The target was the head-to-tail connector protein, with this sequence: MPEGIIAEVDEGFATIDFVDRSLRGPGLAKLIEIGGGESIDTLTRSGPRRQYRVPEGNAREAGLLDDPADAAPAPEPVVLPEGEPNEDWKFDQLKAYAADHDVDTDGMRSKAEVLAAIQGAGDPS

The starting antibody Fv, numbered sequentially along each chain, was: VH: QITLKESGPTLVKPTQTLTLTCTVSGFSLTDYFINWIRQPPGKALEWLGVILWSGNTRYNAAFMSRLTITKDNSKNQVVLTMNNMDPVDTATYYCARGSEDGSYFSFAYWGQGTLVTVSS VL: DIQMTQSPSSLSASVGDRVTITCKASQDIQDFLAWYQQKPGKAPKLLIYDADERATGVPDRFSGSGYGTDFTFTISSLQPEDIATYFCQQSKYFPLTFGQGTKLEIK

Modelled complex:
């Protein structure tokens, strides 16, 4: 973690390692404010530093996990290739094109299906 | 230099309300919790409650019906109000702040304490 | 509420002696334990936090150990200025609770 904290989320809990010790006091204070000391489980047998296991939501509210936008960037809009849809387009690109052109592709599982639907909807003859 | 100092009356009659002020220096009340702790003569320390940096409070259930903790961040003051005082409430009252290095409930900084006597 | 029981309640030792005080919690508090020194008429002084971490400026002769429910505080070589009452305190559960104290005297 770029900010001196390593966090691992598993089964709805976050295990927090304050590699930068100066962050531990403020971080635990936030966690205590959110869920009390009873929500914090200290793990001392797993390494040279104390780790703290807390509910994932508490860790997220305390700002101890990566921002979902930082760790998993917001989905970018699908960028369509130039020209007309063809077999070289990705599945997601074909579905985005279909949506932009009011072609219903719900339930389709292959590029061939989506492409055929697009071509049938726009076919002048 | 970090300091805390309790001030207020030292003698209170039974049923009266106690008001104590903790004045802090060297740190901001927006960054740290302030706890109130008392010690009856010859007895163990008793935690009364805490005011968090947000202004939210947690109280010991044994005192919760009579106890209010408030603060004014700009005046560096935390105020304890305890209603319906009884002779068993005679104690030295402390305000305390946690260590920078540990959890905020390992009290590295204490006021000097003020003895409050409750008697007719 | 978590009860903190210290042993012994008082103890007398000579300068240079190794002194050991124990503290037992009524429930598992992991390492959320602190030790304090209190001299007559004075506020408590934090010596140990997180069961085994010395507070800033505390001499090396003071140490702590334990996890869960059983905790030990040790003065490796007693000094005359160590005459005081010593308390443990848990911080895992509200309300925070303190041991009844151990009064340490020099023979």
């Amino acid at each position: 973690m770029p900010e001196g904290i390593i966090a691992e989320v598993d089964e709805g809990f976050a295990t927090i390692d304050f590699v930068d010790r100066s962050l531990r006091g403020p971080g635990l204070a936030k966690l205590i404010e959110i869920g009390g000391g009873e929500s914090i489980d200290t793990l001392t047998r797993s390494g040279p530093r104390r780790q703290y296991r807390v509910p994932e939501g508490n860790a997220r509210e305390a700002g101890l996990l990566d921002d979902p936008a930082d760790a998993a960037p917001a989905p970018e809009p699908v960028v369509l290739p130039e020209g007309e849809p063809n077999e070289d387009w990705k599945f997601d690109q074909l579905k985005a094109y279909a949506a932009d052109h009011d072609v219903d592709t719900d339930g389709m599982r292959s590029k061939a299906e989506v492409l055929a639907a697009i071509q049938g909807a726009g076919d002048p003859s | 230099q970090i300091t805390l100092k309790e001030s207020g009356p030292t003698l209170v009659k039974p049923t009266q309300t106690l008001t104590l002020t903790c004045t802090v220096s060297g740190f901001s009340l927006t960054d740290y919790f302030i706890n109130w702790i008392r010690q009856p003569p010859g007895k163990a320390l008793e935690w009364l409650g805490v005011i968090l940096w947000s202004g939210n409070t947690r109280y010991n259930a044994a005192f919760m019906s009579r106890l209010t903790i408030t603060k004014d961040n700009s005046k560096n003051q935390v105020v304890l109000t305890m209603n319906n005082m009884d002779p068993v409430d005679t104690a030295t009252y402390y305000c305390a702040r946690g260590s920078e290095d540990g959890s905020y409930f390992s009290f590295a900084y204490w006021g000097q304490g003020t003895l409050v006597t409750v008697s007719s | 509420d978590i009860q903190m029981t210290q042993s012994p309640s008082s103890l007398s030792a000579s300068v240079g002696d190794r002194v050991t005080i124990t503290c037992k919690a009524s429930q598992d508090i992991q390492d959320f334990l602190a030790w304090y020194q209190q001299k007559p008429g004075k506020a408590p002084k934090l010596l140990i936090y997180d069961a085994d971490e010395r507070a800033t400026g505390v001499p090396d002769r003071f140490s702590g150990s334990g996890y869960g429910t059983d905790f030990t505080f040790t003065i490796s070589s007693l000094q005359p200025e160590d005459i005081a009452t010593y308390f443990c305190q848990q911080s895992k559960y509200f309300p925070l609770t303190f041991g009844q104290g151990t009064k340490l005297e020099i023979k």

All structures and effects on binding described here were computed by prediction, and none was measured in a laboratory.

The first variant changed heavy Ser54 to Tyr in CDR-H2, where the serine hydrogen-bonded to target Glu33. Think of this mutation as a predicted downgrade to binding, which left the starting design as the incumbent. The variant could not be placed reliably on the target, so there were no new contacts to inspect. A bulky ring probably could not stand in for a short hydroxyl so close to the glutamate.

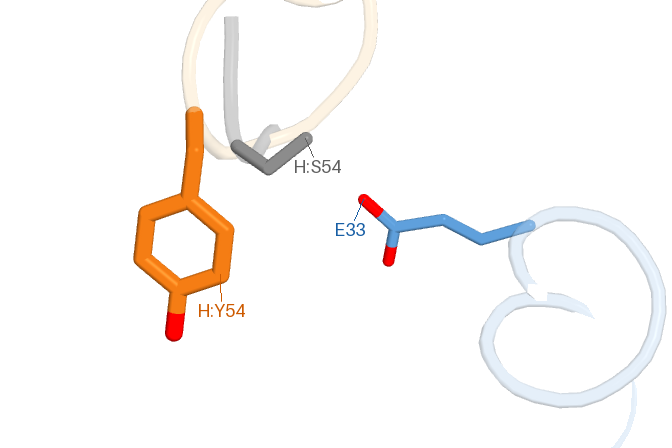
Heavy Ser54 to Tyr beside target Glu33, with the variant overlaid on the earlier pose, the old side chain gray, the new one orange and the target blue. Each close-up shows one of several predicted models, with close polar atoms joined by dashes; the description keeps to bonds found in a majority of the models.

Next, light Asp31 to Tyr in CDR-L1 was paired with light Lys92 to Arg in CDR-L3. The aspartate lay against target Arg50 in a salt bridge, and the lysine hydrogen-bonded to the backbone of target Gly37 and Ile40. From what the model said, the pair likely had no effect on binding, and it was not kept. Light Tyr31 rested on target Thr42, Thr44 and Arg50, while light Arg92 made a main-chain hydrogen bond with target Glu38. Light Glu53 lost its bridge to target Arg50, and light Tyr67 its bond to target Thr42. New packing may have offset the lost polar contacts.

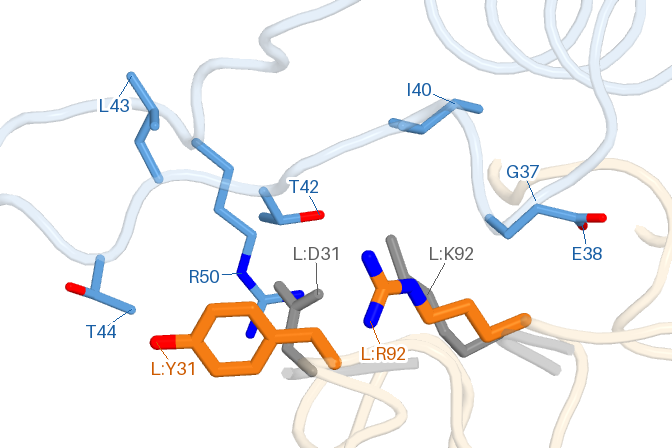
Light Asp31 to Tyr and Lys92 to Arg, with target Gly37, Glu38, Ile40, Thr42, Thr44 and Arg50.

Light Gln30 to Gly removed a CDR-L1 side chain that hydrogen-bonded to target Asp41 and the backbone of Thr42. With this mutation, predicted binding held steady, and the incumbent stayed. The glycine only grazed target Thr42, and light Lys92 lost its bond to target Gly37, but light Phe32 now met target Tyr52 and light Tyr67 leaned on target Thr42. These gains may have compensated, or the glutamine's bonds may have been worth little more than bonds to water.

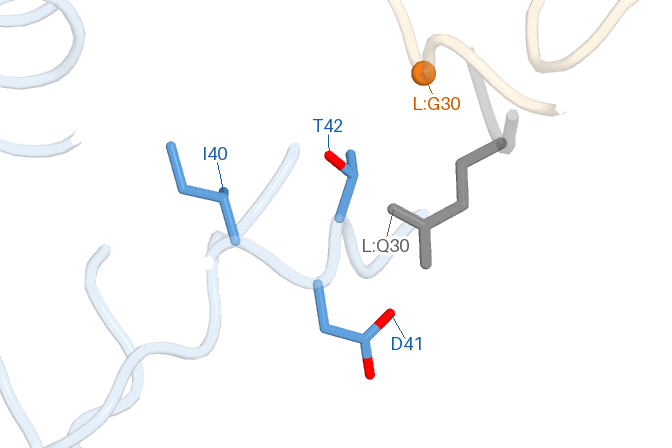
Light Gln30 to Gly, with target Ile40, Asp41 and Thr42.

In CDR-H3, heavy Tyr104 to Val replaced a ring that lay across Gly25, Pro26 and Ala29 on a target helix. For this variant, binding was expected to be weaker than the incumbent's. No trustworthy pose emerged, so the reason had to be inferred from the tyrosine. Such small target residues present a shallow surface, which a broad ring can cover and a short, branched valine probably cannot.

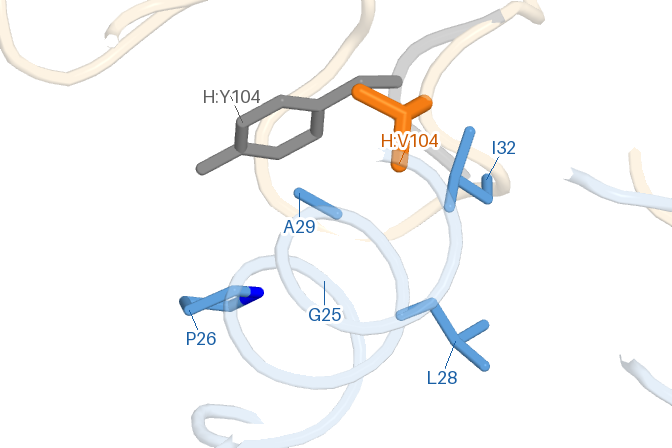
Heavy Tyr104 to Val overlaid on the earlier pose, with target Gly25, Pro26, Leu28, Ala29 and Ile32.

Another variant combined heavy Trp53 to Phe in CDR-H2 with heavy Ser103 to Asn in CDR-H3. The tryptophan sat against target Ala29 and Lys30, while the serine had no lasting contact. When the two were tried, modelled binding rose sharply, and this became the incumbent. Heavy Phe53 kept the old contacts and added target Glu33, which gained backbone hydrogen bonds with heavy Phe53 and Ser54. Heavy Asn103 reached target Leu28 and Ile32, while light Gln30 and Asp31 gave up some packing. The smaller ring may have let CDR-H2 settle around the glutamate, but neither mutation was tested alone, so the credit could not be divided.

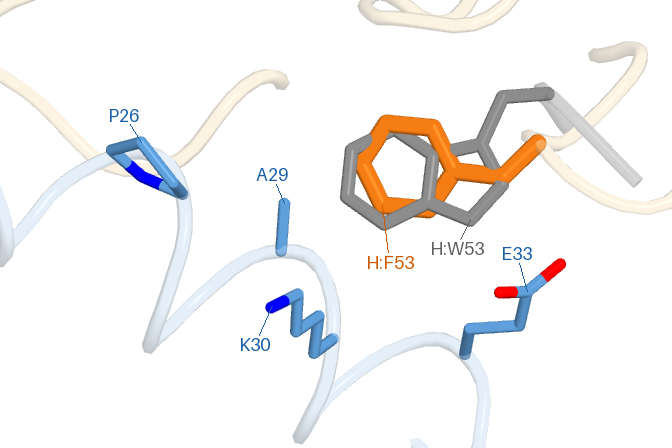
Heavy Trp53 to Phe, with target Pro26, Ala29, Lys30 and Glu33.

Light Phe32 to Trp enlarged a CDR-L1 ring that touched target Ile40. This counted as a predicted upgrade to binding, and it was carried forward. The tryptophan spanned target Ile32, Gly37 and Ile40 and hydrogen-bonded to Thr42. That threonine also gained contacts with light Gln30 and lost those with light Asp31. An indole offers a wide nonpolar face with one hydrogen-bond donor, which plausibly suited a hydrophobic patch bordered by a hydroxyl.

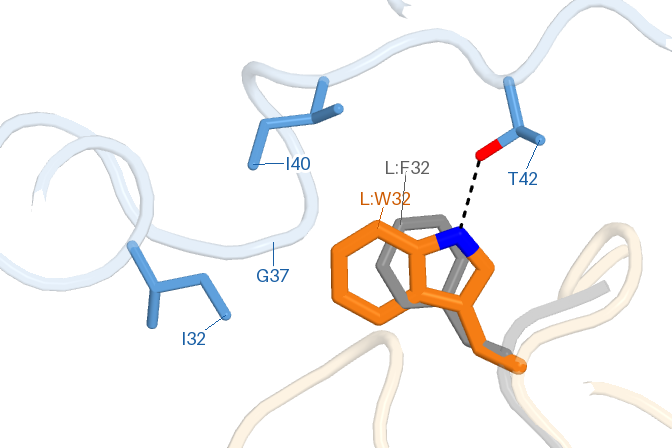
Light Phe32 to Trp, with target Ile32, Gly37, Ile40 and Thr42.

Heavy Arg58 to Asn in CDR-H2 came together with heavy Tyr104 to Gly. The arginine only brushed target Glu33, whereas the tyrosine covered target Gly25, Pro26 and Ala29. By the model's account, the pair likely diminished binding. Heavy Asn58 found no stable partner, and heavy Gly104 scarcely reached target Gly25. Heavy Phe53 lost its backbone bond to target Glu33, although heavy Asp101 gained a salt bridge to target Arg21. The missing ring was the likelier cause, but this variant could not separate the two mutations.

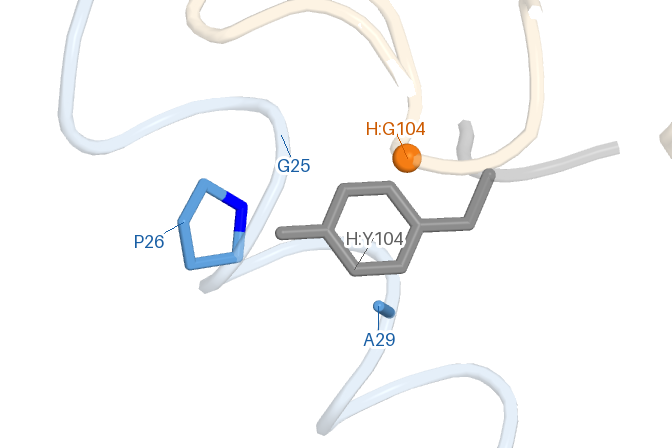
Heavy Tyr104 to Gly, with target Gly25, Pro26 and Ala29.

Light Trp32 to Tyr exchanged the indole that contacted target Ile32, Gly37, Ile40 and Thr42 for a phenol. With this mutation, predicted binding weakened greatly, and the tryptophan stayed. The tyrosine still hydrogen-bonded to target Thr42, but the packing was gone, as was one bond from light Gln30 to that threonine. Since both phenylalanine and tyrosine fell short of tryptophan, broad coverage of the patch seemed to matter more than the hydrogen bond alone.

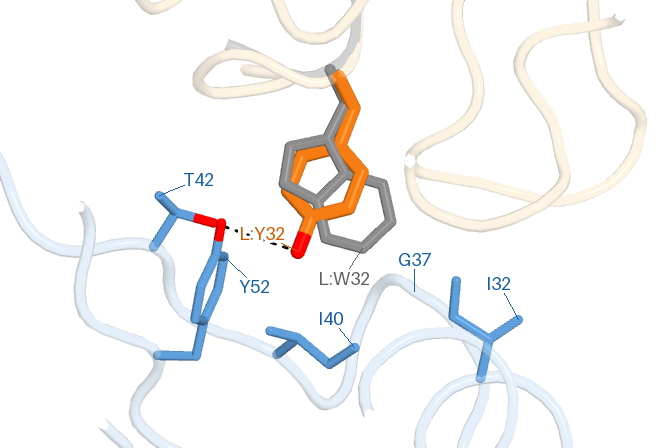
Light Trp32 to Tyr, with target Ile32, Gly37, Ile40, Thr42 and Tyr52.

In CDR-L2, light Glu53 to Gly deleted a carboxylate that bridged target Arg21 and Arg50. When it was tried, binding held steady, per the model, and the incumbent was unchanged. The glycine made no persistent contact. Exposed salt bridges often yield little net energy, and target Arg50 still had light Asp31 and Asp52 as partners, which may have made the glutamate dispensable.

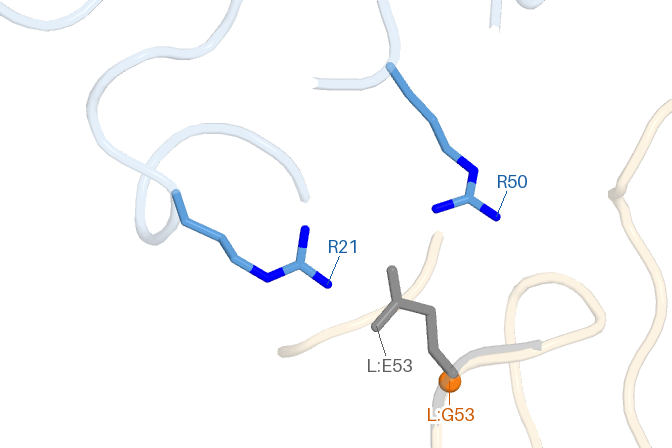
Light Glu53 to Gly, with target Arg21 and Arg50.

Heavy Phe53 to Asp put an acid in place of the residue that lay against target Ala29, Lys30 and Glu33 and made a backbone hydrogen bond with the last. It amounted to a predicted downgrade to binding and was dropped. The aspartate did not hold on to the target, and heavy Ser54 also lost its backbone bond to target Glu33. Repulsion between the two carboxylates was a likely explanation.

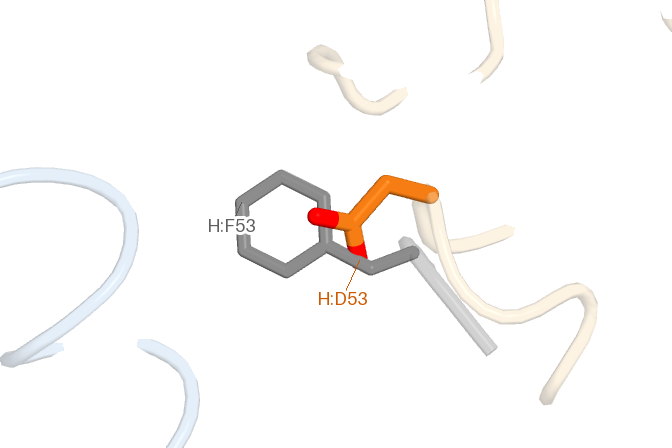
Heavy Phe53 to Asp, with the old binder overlaid on the new pose and no target residue near enough to draw.

Two CDR-H3 neighbours then changed together, heavy Asn103 to Asp and heavy Tyr104 to Gly. In the incumbent, the asparagine only skimmed target Leu28 and Ile32, and the tyrosine covered target Gly25, Pro26 and Ala29. For this variant, the expected binding was weaker than the incumbent's. Both new residues made only glancing contacts around target Gly25, and heavy Phe53 let go of target Ala29 and Glu33. New contacts from heavy Tyr32, Arg58 and Glu100 apparently did not make up the difference. Losing the ring may have loosened the hold on the helix, though the added charge could also have contributed.

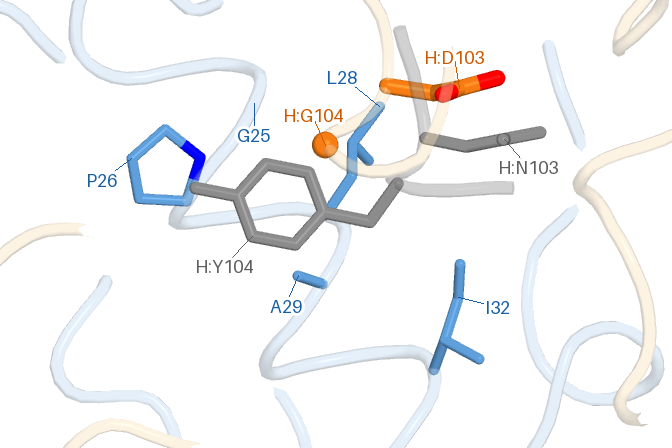
Heavy Asn103 to Asp and Tyr104 to Gly, with target Gly25, Pro26, Leu28, Ala29 and Ile32.

Light Asp52 to Pro in CDR-L2 was combined with light Phe94 to Leu in CDR-L3. The aspartate formed a salt bridge with target Arg50, and the phenylalanine just reached target Ile32. Going by the model, the pair likely had no effect on binding, and neither was kept. The proline grazed target Arg50, and the leucine had no regular contact. Heavy Phe33 picked up target Ile32 and light Glu53 lay against target Arg50, while light Lys92 lost its packing on target Gly37. Neighbouring residues may have covered for both mutations.

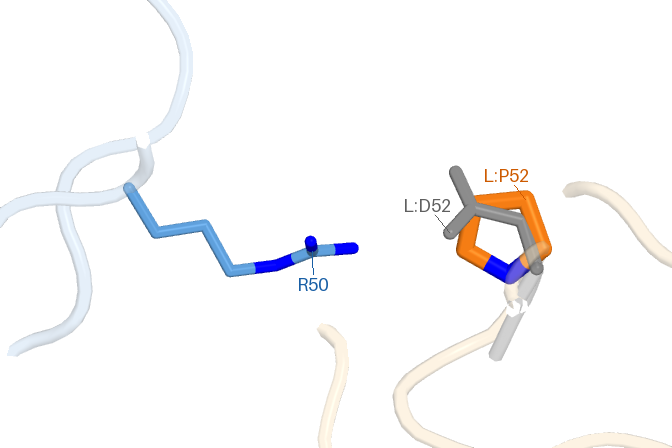
Light Asp52 to Pro, with target Arg50.

Heavy Tyr104 to Gly was then made alone, taking the ring off target Gly25, Pro26 and Ala29. With this single mutation, computed binding weakened. The glycine made no sustained contact, light Gln30 lost a bond to target Thr42, and heavy Asp101 again bridged to target Arg21. Removing the tyrosine was therefore enough to cause a predicted loss, probably through lost packing and perhaps a more flexible loop.

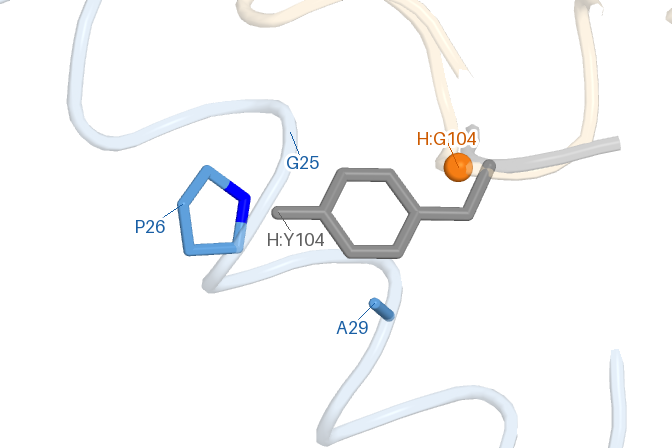
Heavy Tyr104 to Gly, with target Gly25, Pro26 and Ala29.

Heavy Phe53 to Asn substituted a small, neutral amide for the ring resting on target Ala29, Lys30 and Glu33. When it was tried, binding rose, per the model, and the variant became the incumbent. The asparagine gave up that packing but kept the backbone bond to target Glu33. Heavy Phe33 in CDR-H1 gained contact with target Ile32 and Glu33, while light Gln30 lost a bond to target Thr42. Taken with tryptophan, phenylalanine and aspartate, this suggested that heavy position 53 mainly had to let the loop approach the glutamate without crowding or repelling it.

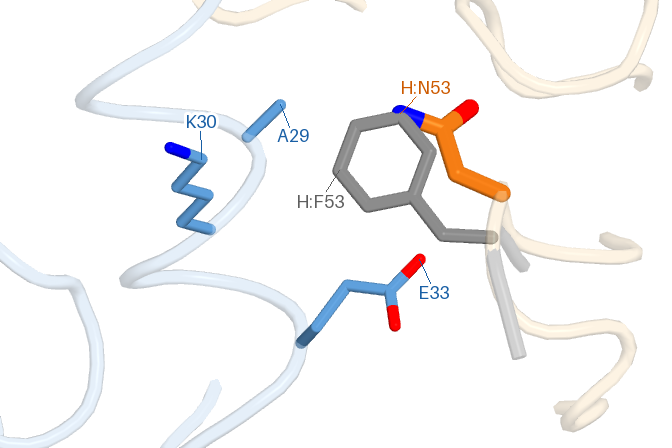
Heavy Phe53 to Asn, with target Ala29, Lys30 and Glu33.

Heavy Phe105 to Leu trimmed a CDR-H3 side chain that sat against target Ile32. For this variant, binding was expected to be on par with the incumbent's, and the phenylalanine stayed. Leucine kept the contact, and light Phe94 also closed on the same isoleucine. The position seemed to be served as well by an aliphatic side chain as by an aromatic one.

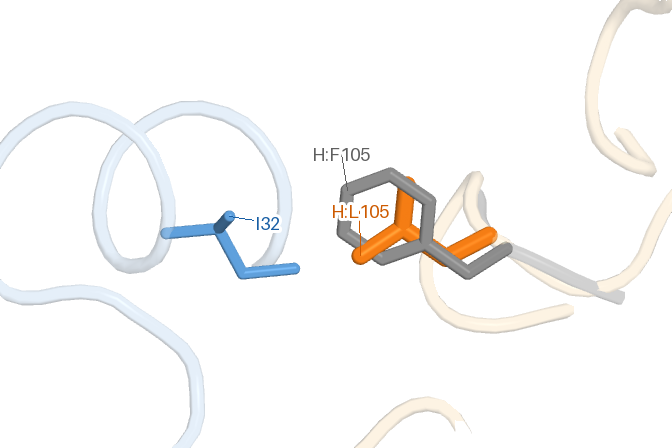
Heavy Phe105 to Leu, with target Ile32.

Light Gln30 to His altered the residue that hydrogen-bonded to target Asp41 and the backbone of Thr42. Think of it as a neutral mutation for predicted binding, and one that was not adopted. The histidine kept the backbone bond and still touched target Asp41, though without a hydrogen bond, and light Lys92 lost its packing on target Gly37. As with glycine, the result suggested that little depended on this side chain.

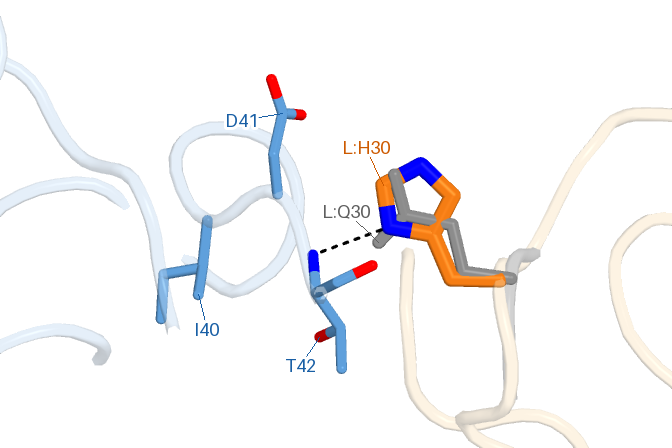
Light Gln30 to His, with target Ile40, Asp41 and Thr42.

The best design overall carried heavy Trp53 to Asn, reached by way of Phe, together with heavy Ser103 to Asn and light Phe32 to Trp. It was predicted to bind far better than the start, and its interface was modelled with confidence.

Its sequence was: VH: QITLKESGPTLVKPTQTLTLTCTVSGFSLTDYFINWIRQPPGKALEWLGVILNSGNTRYNAAFMSRLTITKDNSKNQVVLTMNNMDPVDTATYYCARGSEDGNYFSFAYWGQGTLVTVSS VL: DIQMTQSPSSLSASVGDRVTITCKASQDIQDWLAWYQQKPGKAPKLLIYDADERATGVPDRFSGSGYGTDFTFTISSLQPEDIATYFCQQSKYFPLTFGQGTKLEIK

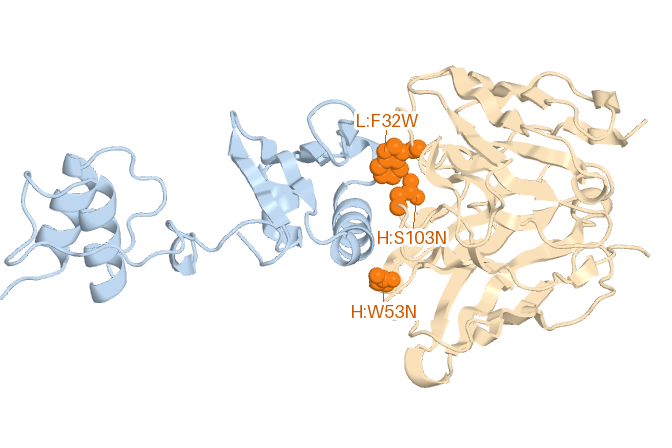
The whole final complex, with the target pale blue, the binder pale orange and the side chains that differ from the start as orange spheres.

The predictions favored a binder that laid broad rings on two parts of this target: light Trp32 over target Ile32, Gly37 and Ile40, with a hydrogen bond to Thr42, and heavy Tyr104 over target Gly25 and Ala29. They also favored a CDR-H2 that held target Glu33 through hydrogen bonds, with a small neutral residue such as Asn at heavy 53 and Ser at heavy 54. Either Phe or Leu served at heavy 105 against target Ile32, while the separate value of heavy Asn103 remained unknown. Acidic light-chain residues faced target Arg24 and Arg50, although individual bridges to Arg50 appeared expendable, and light position 30 was tolerant. The changes the predictions disfavored were a smaller ring at light 32, loss of the ring at heavy 104, a bulky residue at heavy 54, and a negative charge at heavy 53 beside target Glu33.